# Editing an antibody against 7,8-dihydroneopterin aldolase

The target is 7,8-dihydroneopterin aldolase from Nitriliruptoria, an enzyme of folate biosynthesis. Its site spans strands, loops and helices, and mixes aromatic, proline and charged residues.

Target sequence: MGAGDRIELVGLRAYGRHGVQPEEHTRGQPFVVDVTLSVDLRGAGASDALRDTVDYGALADRVRAAITDTRFDLIEALAEHVAGLALDEPRVEEASVRVAKPHAPVPADVGEVAVSVTRSRESAS

Starting antibody Fv: VH: QVQLVESGGGVVQPGRSLRLSCASSGFTVRKYDVHWVRQPPGKGLEWVAFIKGGSGDKYYSDSVKGRFTISRDNSKNTVYLQMNSLRAEDTALYYCARALTEYSYDQYLAYWGQGTLVTVSS VL: EIVLTQSPSSLSASVQDRVTITCRASQVVNKVLAWFQQKPGKAPKLLIYAASTLQSGVPSRFRGSGSGTDFTLTISSLQPEDFATYYCQQVFYVPFTFGGGTKVDIK

In silico complex, binder last:
């Protein structure tokens, strides 16, 4: 067991239409997504073989497409969806997903609005 | 250092097409967000479109959506604006502009070309 | 779309005057607003971004302030080279709309 071994996709940026306000359904605004994958990296580290690791380039493309091509009212739902994409990778034991909404219209002086979820094969089943 | 040069403007009749070019140097169009902004003679500025660095995702104003297509050729370091079904209200000086930083989600337009004039009249 | 209303549309001022221009957004844009200067026959020049951050190379007499819907550009001591048209732009939501402009003329 590679305790603490992780792959990190940090700062995935795309425009999407997620939000509860009607204007958000038709207007584009930025979202920032971080994905942390719990994966045993010892096999890939020893073999130097691409087949022994997660294709994180392909996963990053699917996450970007999820931001752009889906529409949810809540960023909690987007985070759940991205976690599902990550767990579709067989080697991934656990996925942590953070979705930030830098241009959330907030009256308070808030630095950002974000949600984080963590899902594992046990909790996902 | 950072330089954007627009070309391809001219006088055309309504319903015709033009393609504008934004030849860029001092940065890689693949890594930066590039915008088109237009200004009708004697009037204010109007945002037209942008293309994201990396992904190449494209965004348009409602006034041009379905008629204009933004694109890029990374090998020529050039961004294009294909303008179809041109109307009199598309008459303007067309600028290309680059966002301040690479990998930015904030589209502050720090670098501009000098513009190319498009006149649509019968 | 988000409408930006600039006030005044034009003004006349003397060298060394304090000049204030306002930009009001039709909805909240937090601090995601820029100011541009444009002289006749020239491309716009970015002055201020993120409502109050001075772009590199811009004189310190330019100051931006505001948040939410109400924004102000101030020129503390107007210089001869400051006679131009000024625009605000929101880059909060697509489409990234501009204000109608404020022309600053010599008195």

All structures here come from a model, and the effects on binding are computed from them rather than measured. Numbering runs sequentially along each chain, not by an antibody scheme.

At the start, heavy Phe50, Lys52 and Tyr59 and light Val94 and Phe96 gather around target Tyr15. Light Val32, light Phe92 and heavy Asp106 meet target His103. Each round edits the working design, the best one so far.

## Round 1: light F92V

What happens when valine replaces a CDR-L3 phenylalanine? Predicted affinity falls sharply. Light Phe92 rests against target His103 and Pro105, with a backbone hydrogen bond to His103. The variant cannot be placed reliably, perhaps because valine is too short to cover those rings.

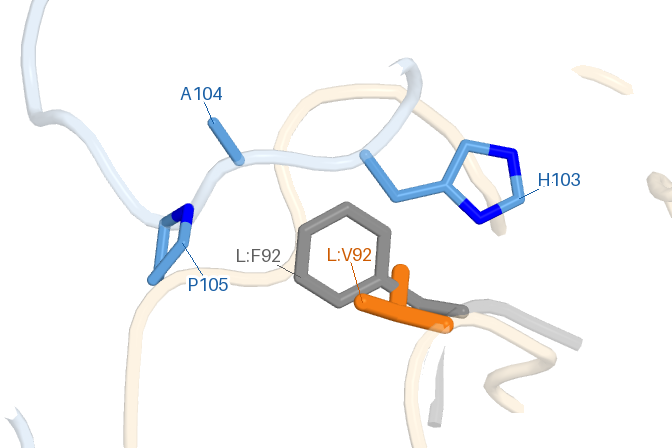
Light F92V by target His103, Ala104 and Pro105, with the old side chain gray, the new one orange and the target blue. Only one of the repeated predictions is pictured each time, with dashes for its possible hydrogen bonds; the discussion ignores those that don't recur across predictions.

## Round 2: light V32N

How does a polar amide fare in CDR-L1? It is expected to hurt badly. Light Val32 lies against target His103, whereas the asparagine variant has no dependable binding geometry. Burying an amide without hydrogen-bond partners may be the cost.

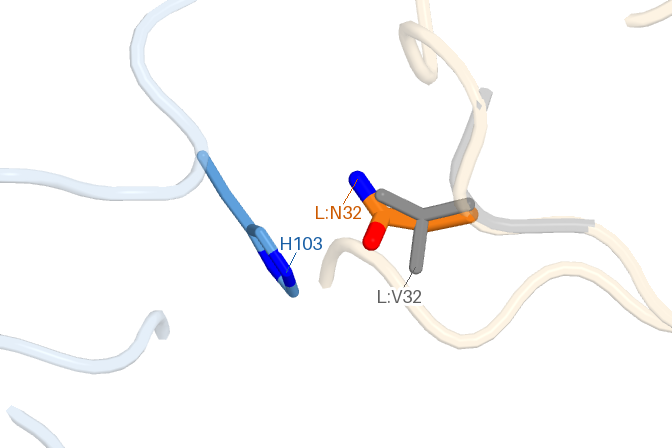
Light V32N, overlaid on the earlier pose, beside target His103.

## Round 3: heavy Y103F and light F92W

What about exchanging aromatics in both CDR3 loops? The modelled interaction gets much weaker, leaving the new contacts uncertain. Heavy Tyr103 makes a backbone hydrogen bond to target Arg13, which phenylalanine could also make. Suspicion therefore falls on tryptophan crowding target His103 and Pro105, although neither edit is tested alone.

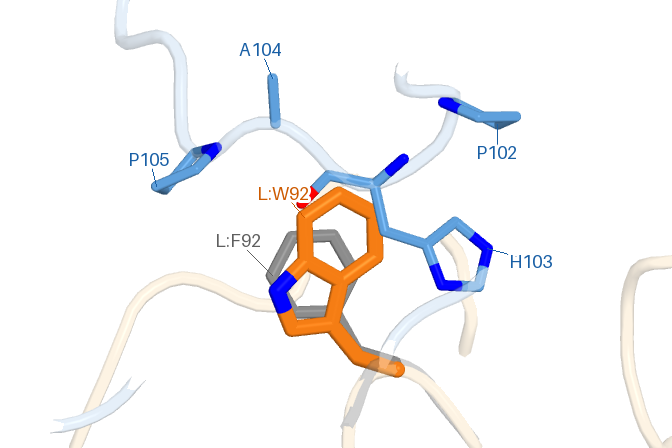
Light F92W, overlaid on the earlier pose, beside target Pro102 through Pro105.

## Round 4: heavy D106T and light Y93G

What if threonine enters CDR-H3 and glycine enters CDR-L3? The pair is predicted to impair binding. Heavy Asp106 hydrogen-bonds to target His103, and light Tyr93 leans on target Arg27 and Gln29. No clear arrangement emerges for the variant, and losing either the carboxylate or the ring could be responsible.

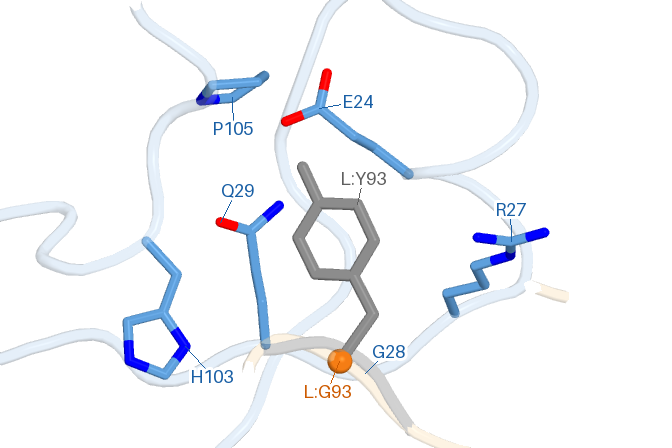
Light Y93G, superimposed on the earlier pose, near target Glu24, Arg27 and Gln29.

## Round 5: light V32M

How does a longer nonpolar side chain do in CDR-L1? The variant is expected to be a far weaker binder, and its placement is unresolved. Since asparagine also fares poorly, the space beside target His103 seems to suit something both compact and nonpolar. The starting antibody remains the working design.

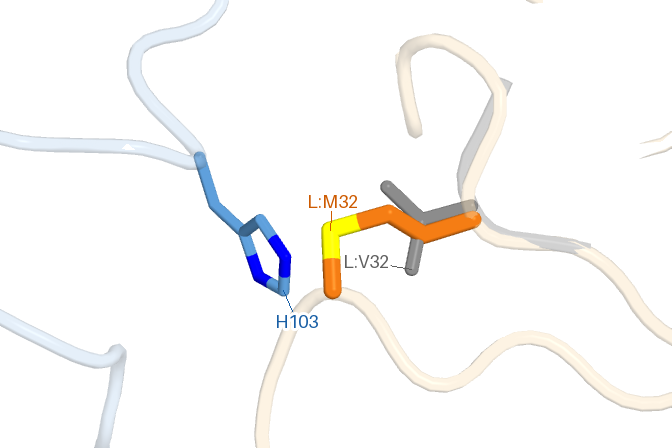
Light V32M, superimposed on the earlier pose, next to target His103.

## Round 6: light V94E

What does a negative charge do in CDR-L3? Predicted affinity rises, and the edit is kept. Light Glu94 preserves valine's backbone-to-backbone hydrogen bond with target Gly28, and now sits against that glycine instead of target Tyr15. Nearby target arginines might welcome an acid, but no salt bridge appears, so the contacts do not clearly explain the gain.

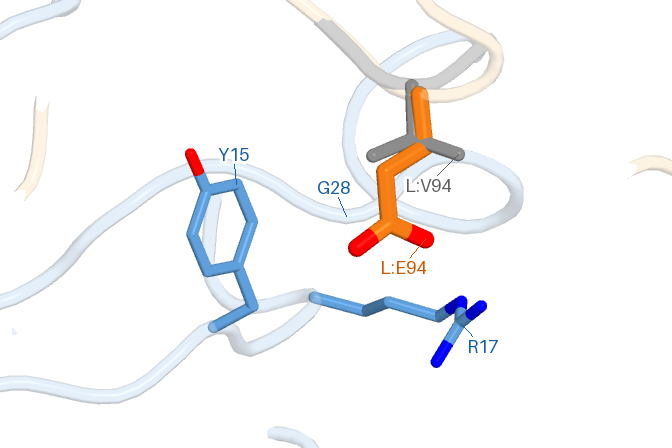
Light V94E among target Tyr15, Arg17 and Gly28.

## Round 7: heavy S55Y and heavy Y59W

What follows from enlarging two CDR-H2 residues? The modelled interaction gets stronger, and both edits join the working design. Heavy Ser55 only grazes target Arg64, while tyrosine lies against it. Heavy Trp59 gives up Tyr59's hydrogen bond to the target Tyr15 backbone, but still covers that residue and reaches target Arg17 and Gly28.

Elsewhere, heavy Lys52 meets target Ala14, and heavy Lys65 comes near the like-charged target Arg27. Broad rings pair well with arginine's flat end, which may explain the gain, though neither edit can take sole credit.

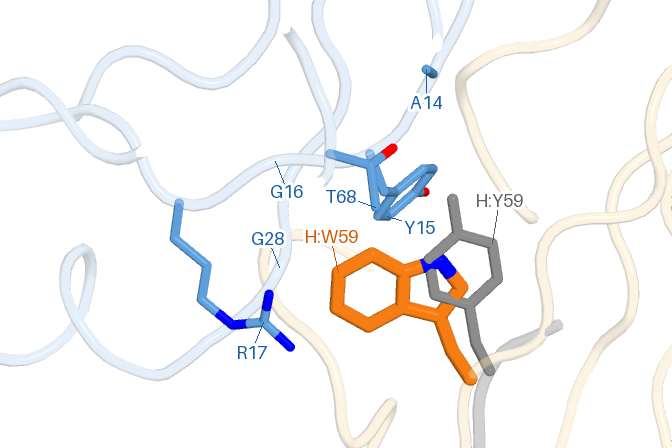
Heavy Y59W with target Tyr15, Arg17, Gly28 and their neighbors.

## Round 8: heavy D57H

What if histidine replaces the CDR-H2 aspartate? Predicted affinity falls steeply. Heavy Asp57 forms a salt bridge with target Arg64, and the variant has no trustworthy placement. Histidine removes the negative charge and adds a ring, and either could matter.

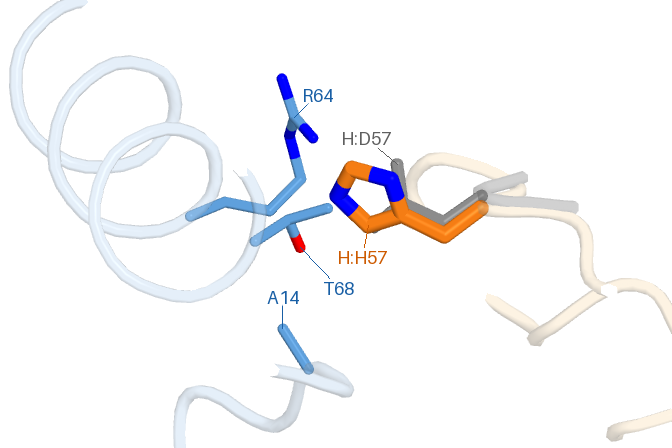
Heavy D57H, laid over the earlier pose, near target Ala14, Arg64 and Thr68.

## Round 9: heavy D57W

And tryptophan at the same position? It is predicted to impair binding severely, so heavy Asp57 stays. Tryptophan could in principle trade the salt bridge for stacking on target Arg64, but no convincing complex results. Rings may simply fit poorly beside this target helix.

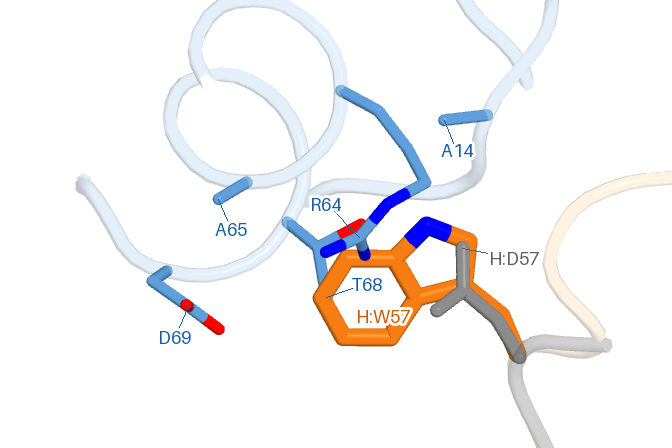
Heavy D57W, laid over the earlier pose, near target Arg64, Thr68 and Asp69.

## Round 10: light F96L

How does leucine compare with phenylalanine late in CDR-L3? It is expected to hurt. Light Phe96 touches target Tyr15, whereas leucine makes no lasting target contact. Heavy Tyr105 also loses its backbone hydrogen bond to Tyr15, and a new contact between heavy Tyr55 and target Asp61 apparently cannot compensate.

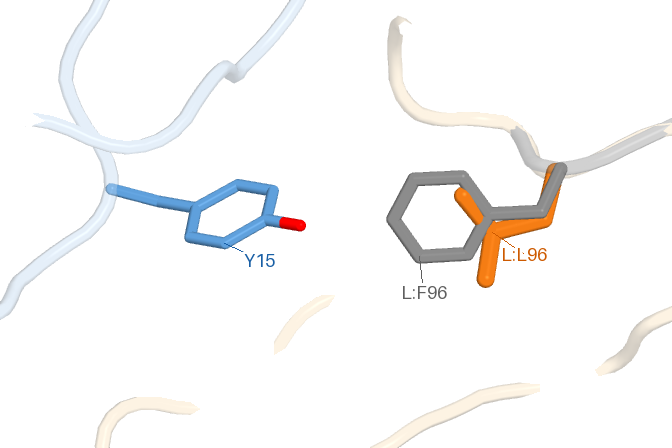
Light F96L beside target Tyr15.

## Round 11: heavy F50I

What does isoleucine do at the start of CDR-H2? The modelled interaction gets far weaker. Heavy Phe50 reaches target Tyr15, but isoleucine does not. Heavy Lys52 loses target Ala14 and heavy Tyr105 loses its backbone bond to Tyr15, although heavy Tyr55 gains a hydrogen bond to target Asp61. The phenyl ring seems to help seat its neighbors.

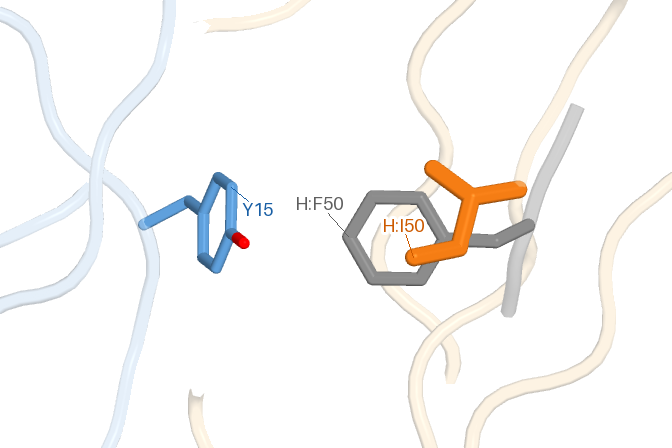
Heavy F50I beside target Tyr15.

## Round 12: light E94V

What happens if valine now returns to CDR-L3? Predicted affinity is essentially unchanged, and the working design keeps light Glu94. Valine retains the backbone pairing with target Gly28 and regains target Tyr15, but lacks a further hydrogen bond that glutamate now makes to Gly28.

Heavy Lys65 moves away from target Arg27, while light Glu1 loses a backbone bond to target Glu23. These changes may cancel, and glutamate's earlier advantage seems to depend on its surroundings.

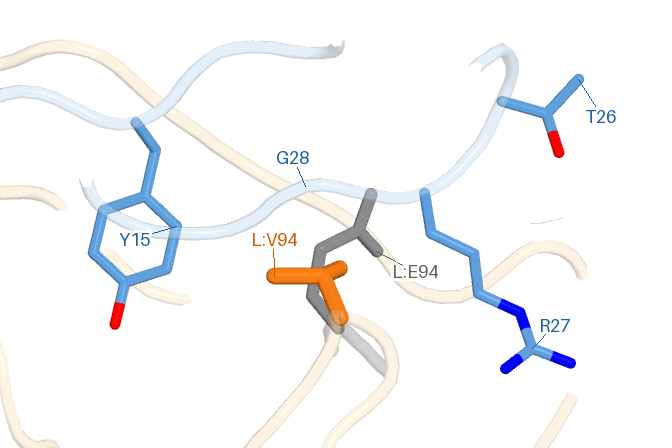
Light E94V with target Tyr15, Thr26, Arg27 and Gly28.

## Round 13: heavy W59R and heavy S104E

What comes of adding charges to CDR-H2 and CDR-H3? The variant is expected to be a much weaker binder, with no reliable position on the target. Heavy Trp59 covers target Tyr15, Arg17 and Gly28, while heavy Ser104 just brushes target Arg13. The new arginine may repel Arg17, or glutamate may not fit; the effects cannot be separated.

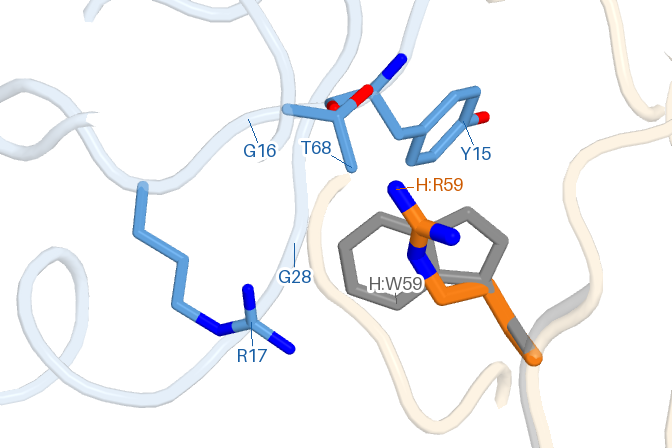
Heavy W59R, overlaid on the earlier pose, near target Tyr15, Arg17 and Gly28.

## Round 14: heavy S104W

What about a large ring in place of that CDR-H3 serine? It is expected to hurt greatly. Serine's faint contact with target Arg13 need not mean there is room to spare. The variant's contacts are uncertain, but the loop probably needs a small residue here.

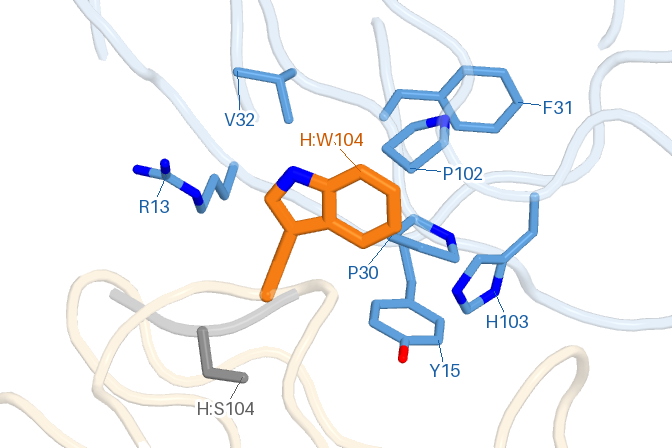
Heavy S104W, overlaid on the earlier pose, near target Arg13, Tyr15 and Pro30.

## Round 15: heavy F50L

How does leucine fare at the start of CDR-H2? Predicted affinity falls, though less than with isoleucine. Leucine likewise loses touch with target Tyr15, and heavy Lys52 again leaves target Ala14. Being nonpolar seems insufficient without the ring's reach, so heavy Phe50 stays.

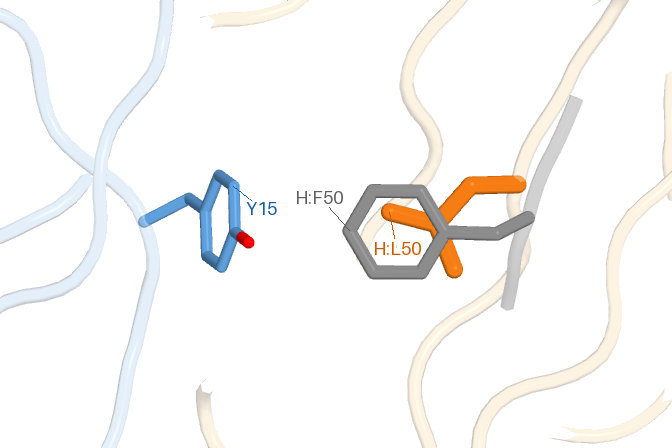
Heavy F50L next to target Tyr15.

## Round 16: heavy K52M

What if methionine replaces a CDR-H2 lysine? The edit is predicted to improve binding and is carried forward. Heavy Met52 keeps lysine's contacts with target Ala14 and Tyr15 and adds target Arg13. That arginine also gains a salt bridge with heavy Asp33 and a backbone hydrogen bond from heavy Ser104, plausibly because removing a positive charge lets it approach.

The salt bridge from heavy Asp57 to target Arg64 disappears, suggesting that its loss alone does not explain rounds 8 and 9.

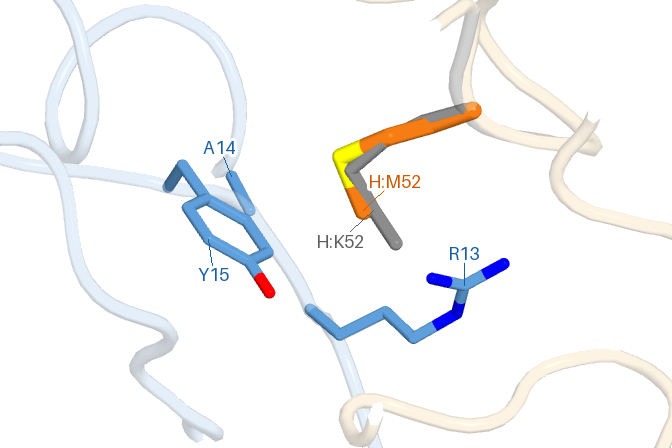
Heavy K52M with target Arg13, Ala14 and Tyr15.

## Round 17: heavy Y103W

What does a larger aromatic do in place of this CDR-H3 tyrosine? The modelled interaction stays about the same, and heavy Tyr103 is retained. Both residues bond to target Arg13 through the backbone, which probably makes the choice of ring unimportant.

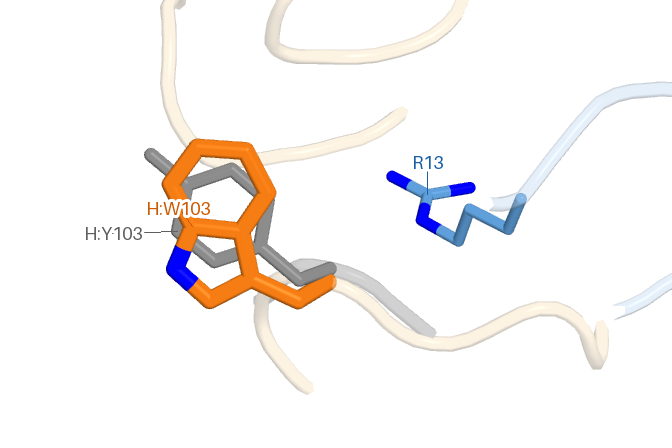
Heavy Y103W beside target Arg13.

## The design with light V94E and heavy K52M, S55Y and Y59W

The best design comes from round 16. It is expected to be a far stronger binder than the starting antibody, and its interface is modelled with confidence.

Final sequence: VH: QVQLVESGGGVVQPGRSLRLSCASSGFTVRKYDVHWVRQPPGKGLEWVAFIMGGYGDKWYSDSVKGRFTISRDNSKNTVYLQMNSLRAEDTALYYCARALTEYSYDQYLAYWGQGTLVTVSS VL: EIVLTQSPSSLSASVQDRVTITCRASQVVNKVLAWFQQKPGKAPKLLIYAASTLQSGVPSRFRGSGSGTDFTLTISSLQPEDFATYYCQQVFYEPFTFGGGTKVDIK

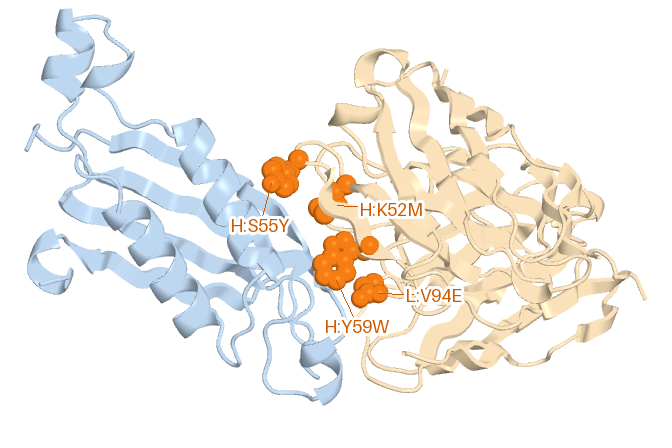
The final complex, with the target pale blue, the binder pale orange and the side chains changed from the start as orange spheres.

## What this target wants

The predictions favor an aromatic enclosure for target Tyr15, built from heavy Phe50, heavy Trp59 and light Phe96 and supported by a backbone bond from heavy Tyr105. At target His103, they favor keeping compact light Val32, the phenyl ring of light Phe92 and, less certainly, heavy Asp106.

Near the target's arginines, they favor uncharged heavy Met52 and acidic heavy Asp33 by Arg13, and the jointly tested heavy Tyr55 and Trp59 by Arg64 and Arg17. Backbone contacts allow more freedom: light position 94 accepts glutamate or valine, and heavy position 103 accepts tyrosine or tryptophan.

The predictions discourage trading the interface phenylalanines for aliphatic residues, making light Val32 longer or polar, and putting bulky rings in place of heavy Asp57 or Ser104.